# Substitutions in a minibinder against a peptidase M15B domain

The target is a peptidase M15B domain-containing protein from Galliscardovia ingluviei. Its binding site combines an exposed strand edge with the helices and loops on either side, and the binder is an 89-residue miniprotein. All structures and changes in binding described here are calculated, and none has been measured.

Target sequence: MARIHERAGPAITQKIQHIAPQYGFVLRFPDGKQDVTGIEYEDWHYRYVGPEIAQYMTAQGWTLEELVSNLNNPAQ

Starting binder sequence: MSIEERLEKRRRKYAEKAKKILIKLPDGREALLTYLKNEGDVAVVSEEFESESEALEFIRERRRDSRYKNAPFIVLFKDGSGNLIIIER

Co-folded model of the target and the binder:
């Protein structure tokens, strides 16, 4: 049976999202990025990319798709 | 084990396994991209469950989705006494 579960609290979720980049993780499908990722917001799904890239992506507000796009088409 | 400690454990594991590729960022800095072929996704879930059995069933059901077939889950919930329980599978 598929059971729909309510999240325990947004504060825990927000803390994890805040600290994850220093451990090398980014939120894979962030809120508001469905146009880019093709996937609705998943507040639980993290991807390891290494702390350096994770922190850079977080500072830019980028998904992996946006990182790749900007690597392929860098500003000159 | 705290969520921070579990994330650090995963970081160490993945850093050891990952290929490291030096890339040039758009702003001109060089950075190491780490890449793992078939892993590197982690589900970190905060839910309300009535029991550990319910949390384990949640993990099992999510693993039927091919995106999560091989992903570790870290599930955080409070039991009926208010204790924070963390399950990793």
């Amino acid at each position: 049976m598929a059971r729909i579960h309510e999240r325990a609290g947004p504060a825990i979720t927000q803390k994890i999202q805040h600290i994850a980049p220093q451990y090398g993780f980014v939120l894979r499908f962030p809120d508001g990025k469905q146009d880019v990722t093709g996937i609705e917001y998943e507040d639980w799904h993290y991807r390891y990319v290494g702390p350096e890239i994770a922190q850079y992506m977080t500072a830019q507000g980028w998904t992996l798709e946006e990182l790749v796009s900007n690597l392929n088409n860098p500003a000159q | 084990m705290s969520i921070e400690e579990r994330l650090e454990k995963r970081r160490r594991k993945y850093a050891e396994k990952a290929k490291k590729i030096l890339i040039k960022l758009p702003d001109g800095r060089e950075a190491l991209l780490t890449y793992l072929k078939n892993e590197g996704d982690v589900a970190v879930v905060s839910e309300e469950f009535e029991s550990e059995s319910e949390a384990l069933e949640f993990i099992r059901e999510r693993r039927r989705d091919s995106r999560y077939k091989n992903a570790p889950f870290i599930v955080l919930f409070k039991d009926g006494s208010g204790n924070l329980i963390i399950i990793e599978r």

In the starting model, the binder's third strand pairs with the target's backbone along W44 to Y48. Its first helix lies across target I19, Y23, F25 and Y48, while its first two strands reach target E52, I53 and Y56. Substitutions always refer to the binder, and each mutant is built from and compared with the best design so far.

## The third strand and nearby loops

V42W alters a third-strand valine that rests against target F25 and shares a backbone hydrogen bond with target Y46. When it comes to V42W, predicted binding gets much worse. No reliable bound arrangement emerges, probably because tryptophan is too large to fit here while the strands stay paired.

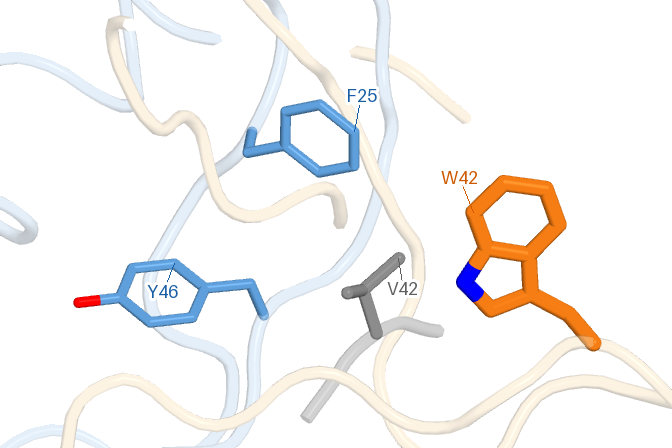
V42W laid onto the earlier pose near target F25 and Y46, with the old side chain gray, the new one orange and target residues blue. Only one of the repeated predictions is pictured each time, with dashes for its possible hydrogen bonds; only those that persist from model to model count as bonds in the text.

The next mutant combines V45M, S46A, R67Y and L76E. The original residues touch target W44, I12, E42 (through a salt bridge) and I16, respectively. With these substitutions, the binder is predicted to grip the target far worse. Its placement becomes uncertain. Putting a charge against hydrophobic I16 is a plausible cost, as is removing the salt bridge, but their effects cannot be separated.

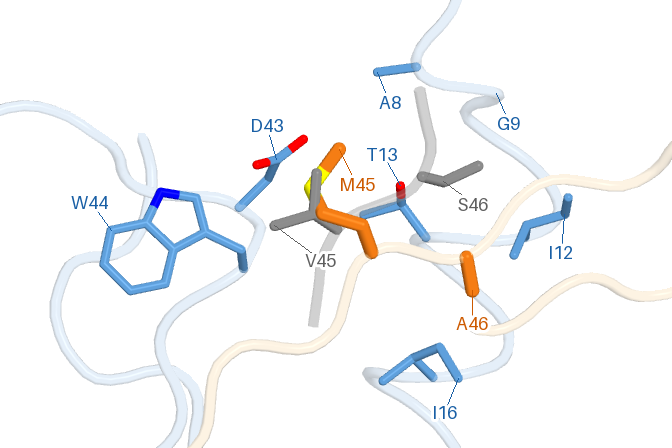
S46A and V45M with target G9, I12, D43 and W44.

E39P changes a loop residue whose backbone hydrogen-bonds to target R47. The variant shows much poorer predicted binding and has no dependable docked position. Proline restricts the backbone and lacks an amide hydrogen, which may deny the loop the shape it needs.

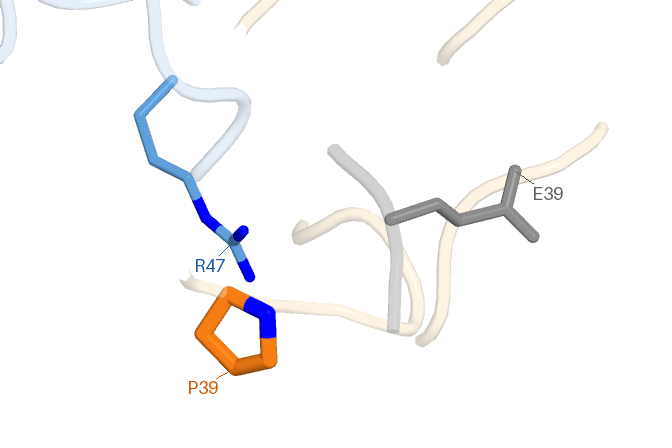
E39P laid onto the earlier pose beside target R47.

L25I and R67K change a first-strand contact with target Y56 and the loop salt bridge to target E42. Carrying both, the binder is predicted to be about as strong as the starting design, which is retained. Both interactions survive, and binder A31 picks up target I53. Keeping a hydrophobic group at 25 and a positive charge at 67 appears sufficient.

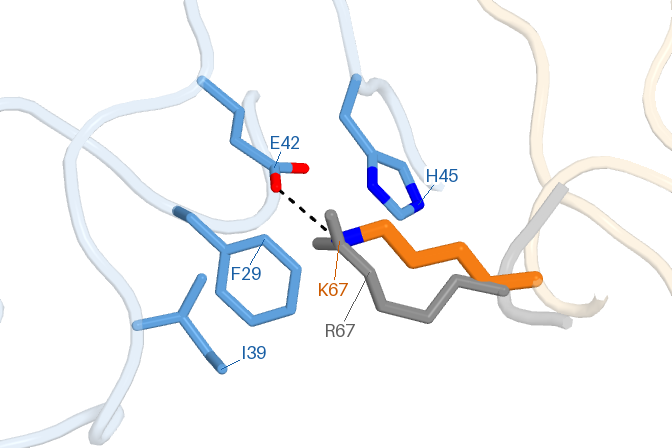
R67K with target F29, I39, E42 and H45.

E39L, D41M, V42T and F49L come together. Binder E39 bonds to target R47 through its backbone, D41 hydrogen-bonds to target H45 and forms a salt bridge with R47, and V42 meets target F25 and Y46. Binder F49 has no lasting contact. Under this variant, the modelled interaction is strongly disfavoured, and no trustworthy complex forms. Methionine cannot replace the aspartate's charge, and threonine brings a hydroxyl to a hydrophobic contact, so either could contribute.

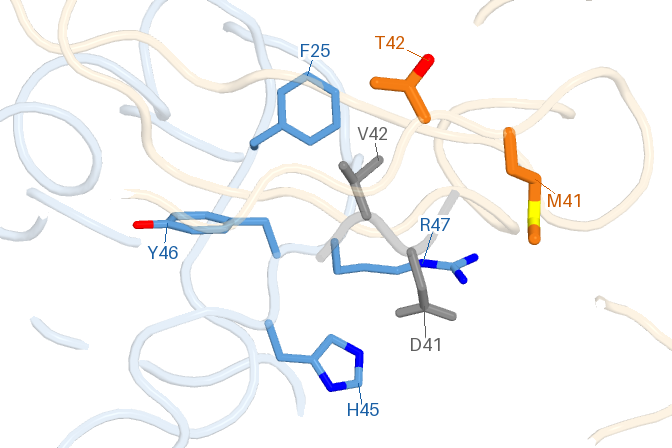
V42T and D41M laid onto the earlier pose with target F25, H45, Y46 and R47.

## The flanks at target Y48, Y56 and I16

A15G removes a first-helix methyl group that only grazes target Y48. For this substitution, predicted binding gets much worse, leaving no well-defined complex. So light a contact hardly explains the loss, and glycine may instead loosen the helix at this point.

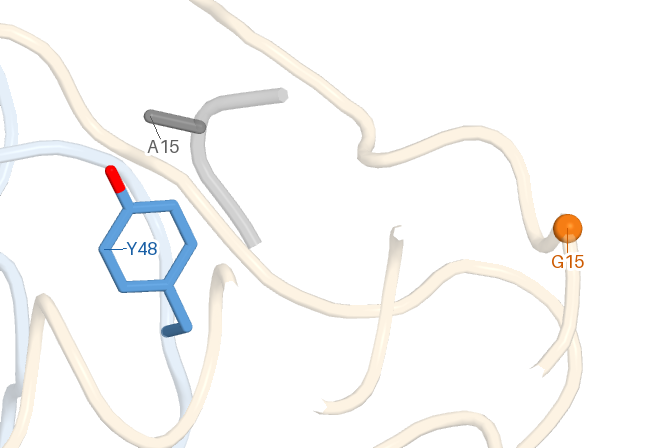
A15G laid onto the earlier pose beside target Y48.

L25I returns alongside R29F. Binder L25 lies against target Y56, which R29, in the second strand, just brushes. With this pair, the binder is expected to grip far worse, and the model cannot place it with confidence. L25I was tolerated alongside R67K, so R29F is the likelier cause, although its faint original contact does not explain why.

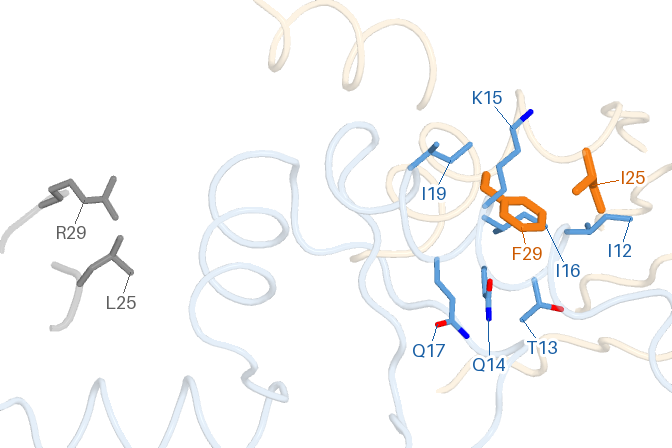
L25I and R29F laid onto the earlier pose, with target I12 to Q17 and I19 drawn.

R29W changes the same residue near target Y56, and E50A changes a loop residue with no persistent target contact. The variant shows much poorer predicted binding, again without a reliable docking. Position 29 may need a polar side chain for the binder's own structure, but E50A could also be responsible.

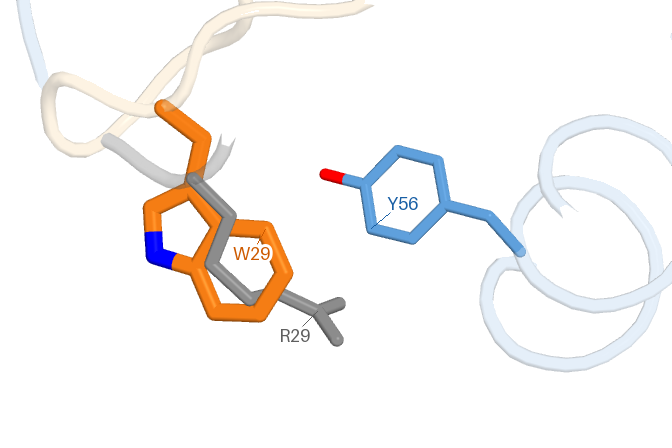
R29W beside target Y56.

L76F enlarges a fourth-strand residue that touches target I16. Carrying it, the binder is probably no different in predicted strength, and the substitution is not kept. The ring reaches target I12 as well as I16. This hydrophobic patch seems to have room for a larger group without rewarding it.

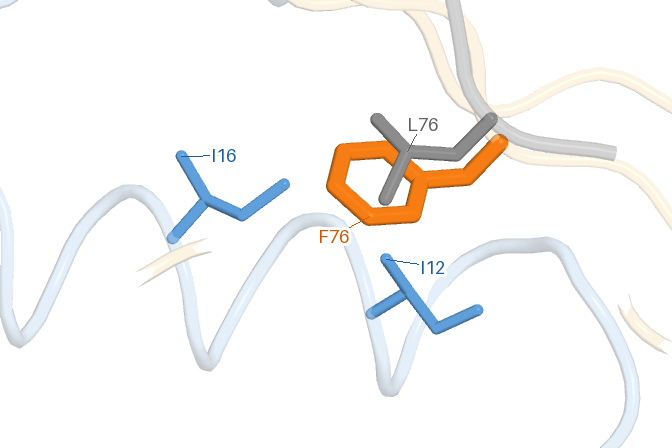
L76F with target I12 and I16.

## The loops at the ends of the third strand

E39G and E48D sit at opposite ends of the strand. Binder E39 makes the backbone bond to target R47, and E48 is at the margin of target A8. Under this variant, the modelled interaction is favoured, and it becomes the best design so far. G39 keeps the backbone bond, while D48 lightly meets target E6 to G9. Binder T34 loses its side-chain contact with target G50, and L36 its bond to target R47. These contacts do not explain the gain, though glycine may ease the turn or the shorter acid may sit better near target R7.

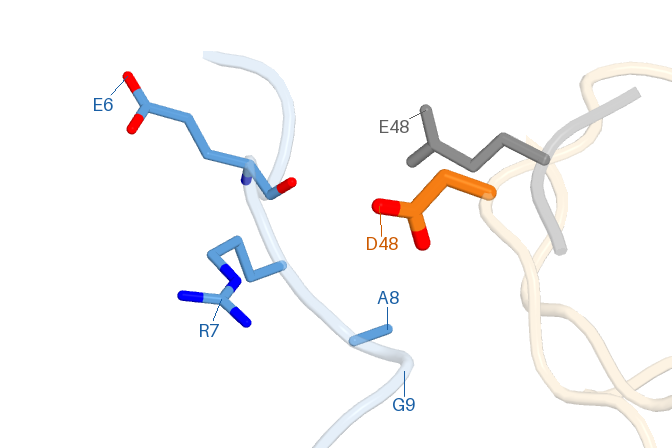
E48D with target E6, R7, A8 and G9.

R29L, G40Y, D41Y and R67Q follow. Binder R29 skims target Y56, G40 pairs with the backbone of target Y48, D41 engages target H45 and R47, and R67 pairs with target E42. When these are combined, predicted binding gets much worse, and no convincing bound structure remains. The mutant gives up the charges behind the salt bridges to R47 and E42 and may crowd the strand pairing, so no single cause can be assigned.

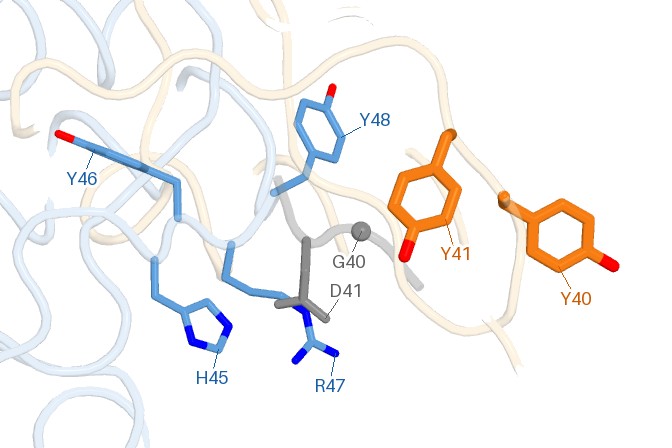
D41Y and G40Y laid onto the earlier pose with target H45, Y46, R47 and Y48.

## The first helix and the sheet beside it

R11A shortens a helix residue that lies against target Y23 and Y48. With R11A, the binder is predicted to grip better, making this the best design so far. The alanine touches target F25 and Y48, and binder A15 now makes steady contact with Y48 too. A small side chain probably lets the helix settle closer to these aromatic rings.

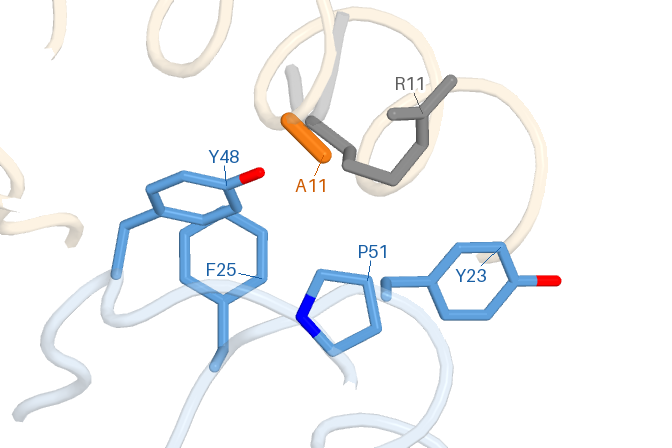
R11A with target Y23, F25, Y48 and P51.

The next mutant carries E4L, G40Q, S46Y and Y68M. Binder E4 forms a salt bridge with target K15 and touches I19 and Y23, while G40 pairs with target Y48. Binder S46 touches target G9 and I12 and hydrogen-bonds to the G9 backbone, and Y68 hydrogen-bonds to target E42, W44 and H45. The variant shows much poorer predicted binding. Q40 keeps the backbone pairing, and Y46 and M68 still touch their partners, but the salt bridge and the hydrogen bonds from 46 and 68 disappear. Nonpolar contact seems a poor replacement for these polar interactions taken together.

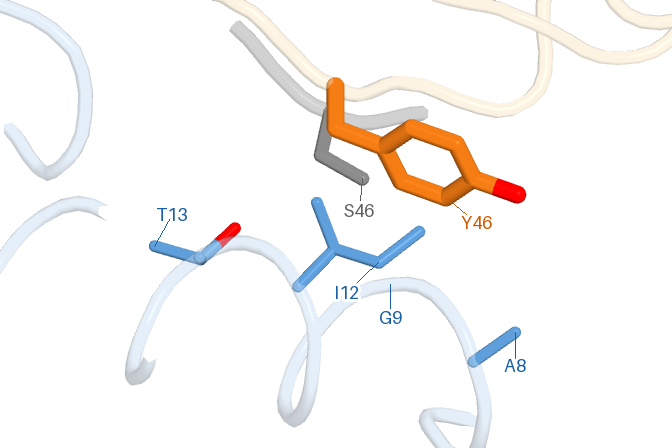
S46Y with target A8, G9, I12 and T13.

A11Y and A43V enlarge a helix alanine touching target F25 and Y48 and a third-strand alanine at the edge of target W44. Carrying both, the binder is predicted to be weaker than the best design so far. V43 now rests on W44, and Y11 meets target Y23, Y48 and P51. However, position 11 loses F25, and binder A15 and T34 lose Y48. The tyrosine may prop the helix away, although A43V is not tested separately.

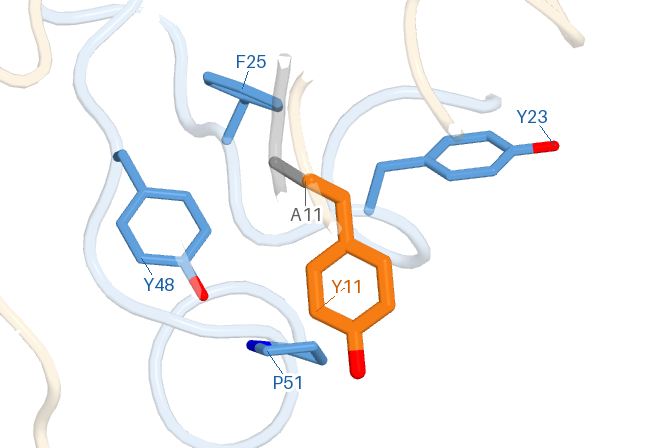
A11Y with target Y23, F25, Y48 and P51.

G39P and E47W change a loop glycine, now only lightly touching target R47, and a third-strand glutamate with no regular contact. Under this variant, the modelled interaction is strongly disfavoured. P39 lies against target R47 and W47 against target R7 and W44, but binder S46 loses its bond to target G9. Proline alone was damaging at 39, so backbone restriction again seems a likely cost.

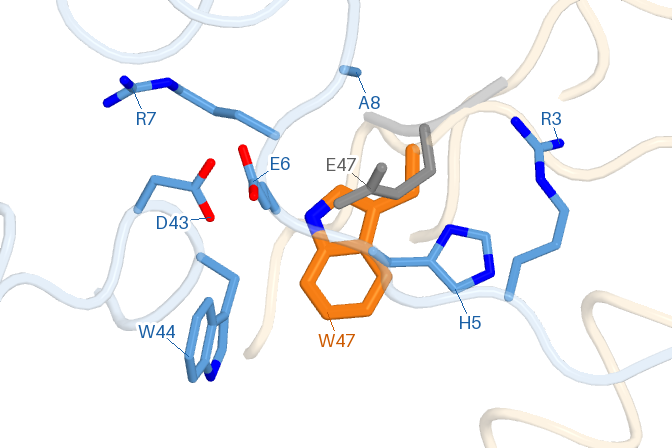
E47W with target R3, H5, E6, R7, A8, D43 and W44.

E4P, E8M, I23V and L84F are made together. Binder E4 meets target K15, I19 and Y23, E8 touches target Y23, I23 touches target I53 and L71, and L84 grazes target I12. For this combination, predicted binding gets worse. M8 keeps Y23, but P4 lacks the salt bridge, V23 no longer reaches I53, and F84 makes no stable contact. Binder L7 also loses target I19. A disturbed helix and thinner hydrophobic packing may both contribute.

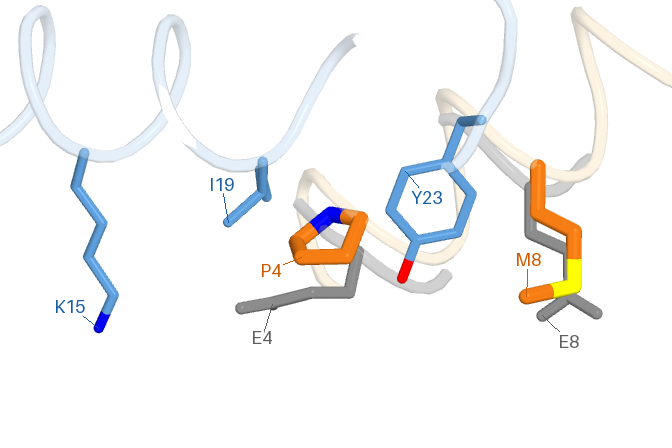
E4P and E8M with target K15, I19 and Y23.

## The second strand and the helix face

A15M, L32V, T34Y and A71V form the next mutant. Binder A15 and T34 both touch target Y48. In the second strand, the backbones of L32 and T34 hydrogen-bond to target E52 and V49, respectively, while binder A71 has no consistent contact. With these substitutions, the binder is predicted to grip better and becomes the best design so far. The backbone bonds persist, M15 rests on Y48, and Y34 covers target Y48, V49 and G50. Binder A31 gains target E52 and I53, and L33 gains V49. Fuller packing around Y48 to I53 is a plausible reason, though the credit belongs to the set.

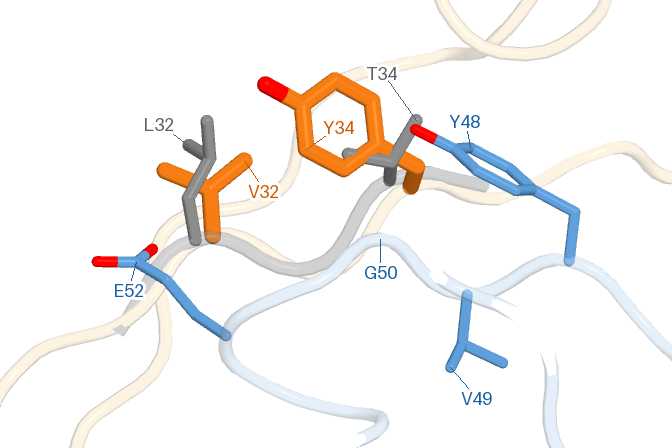
T34Y and L32V with target Y48, V49, G50 and E52.

A11G and V32A trim the helix residue touching target F25 and Y48 and the strand residue bonded to target E52. The variant shows essentially unchanged predicted binding and is not kept. G11 trades its packing for a backbone hydrogen bond to Y48, which may explain why glycine is tolerated here but not at 15. A32 retains the E52 bond, which needs only the backbone.

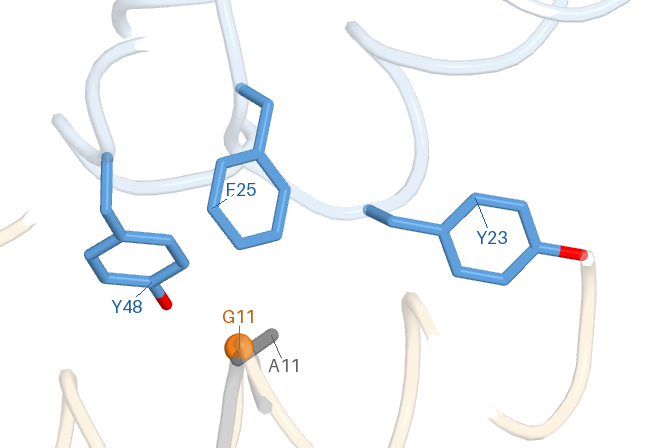
A11G with target Y23, F25 and Y48.

E4A removes the helix glutamate that pairs with target K15 and touches I19 and Y23. Carrying it, the binder is expected to be about as strong as the best design so far, which stays in place. A4 keeps only Y23, while binder R62 gains target W44 and P26 loses target W62. The salt bridge appears dispensable, suggesting that its loss was not the main cost in the E4L and E4P mutants.

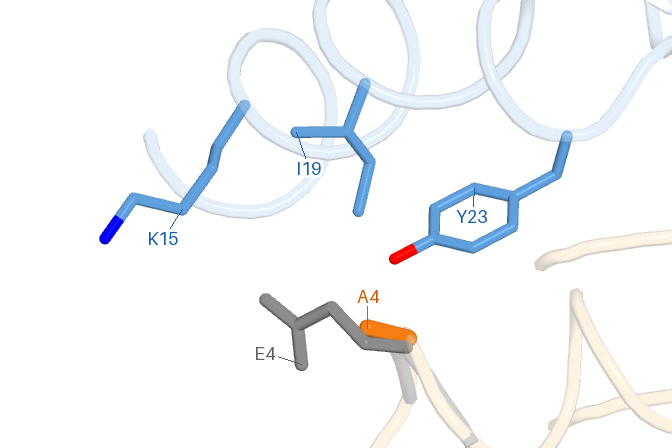
E4A with target K15, I19 and Y23.

## What the target asks of a binder

The best design overall carries R11A, A15M, L32V, T34Y, E39G, E48D and A71V. Its predicted binding is far better than the starting design's, and its interface is modelled with confidence.

Final binder sequence: MSIEERLEKRARKYMEKAKKILIKLPDGREAVLYYLKNGGDVAVVSEDFESESEALEFIRERRRDSRYKNVPFIVLFKDGSGNLIIIER

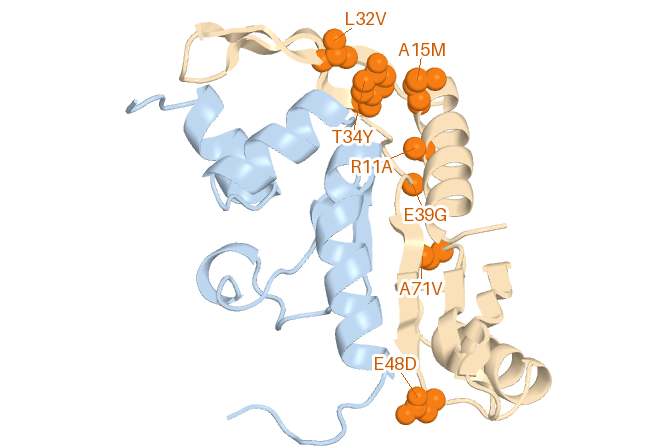
The final complex, with the target pale blue, the binder pale orange and side chains that differ from the start shown as orange spheres.

The predictions favour backbone pairing from binder 34, 40, 42 and 44 to target V49, Y48, Y46 and W44, with a compact hydrophobic residue at 42 against target F25. On the helix, they favour a small residue at 11 facing target F25 and Y48. Methionine at 15 and tyrosine at 34 fill out the packing around Y48, though they are supported only as part of a group. Hydrophobic residues at binder 23, 25 and 76 cover target I53, Y56 and I16.

The favoured designs also keep aspartate at 41 for target H45 and R47, a positive charge at 67 for target E42, serine at 46 beside target G9, and a hydrogen-bonding tyrosine at 68. These were removed only in combinations, so their individual worth is uncertain. Glycine at 39 and aspartate at 48 are favoured as a pair, with D48 forming a salt bridge to target R7 in the final model.

The predictions argue most directly against tryptophan at 42, proline at 39 and glycine at 15. Less directly, they disfavour a bulky residue at 11 and hydrophobic replacements for R29. Added contact alone is a poor guide, since the modelled gains come where the strand pairing and its surrounding polar interactions stay largely intact.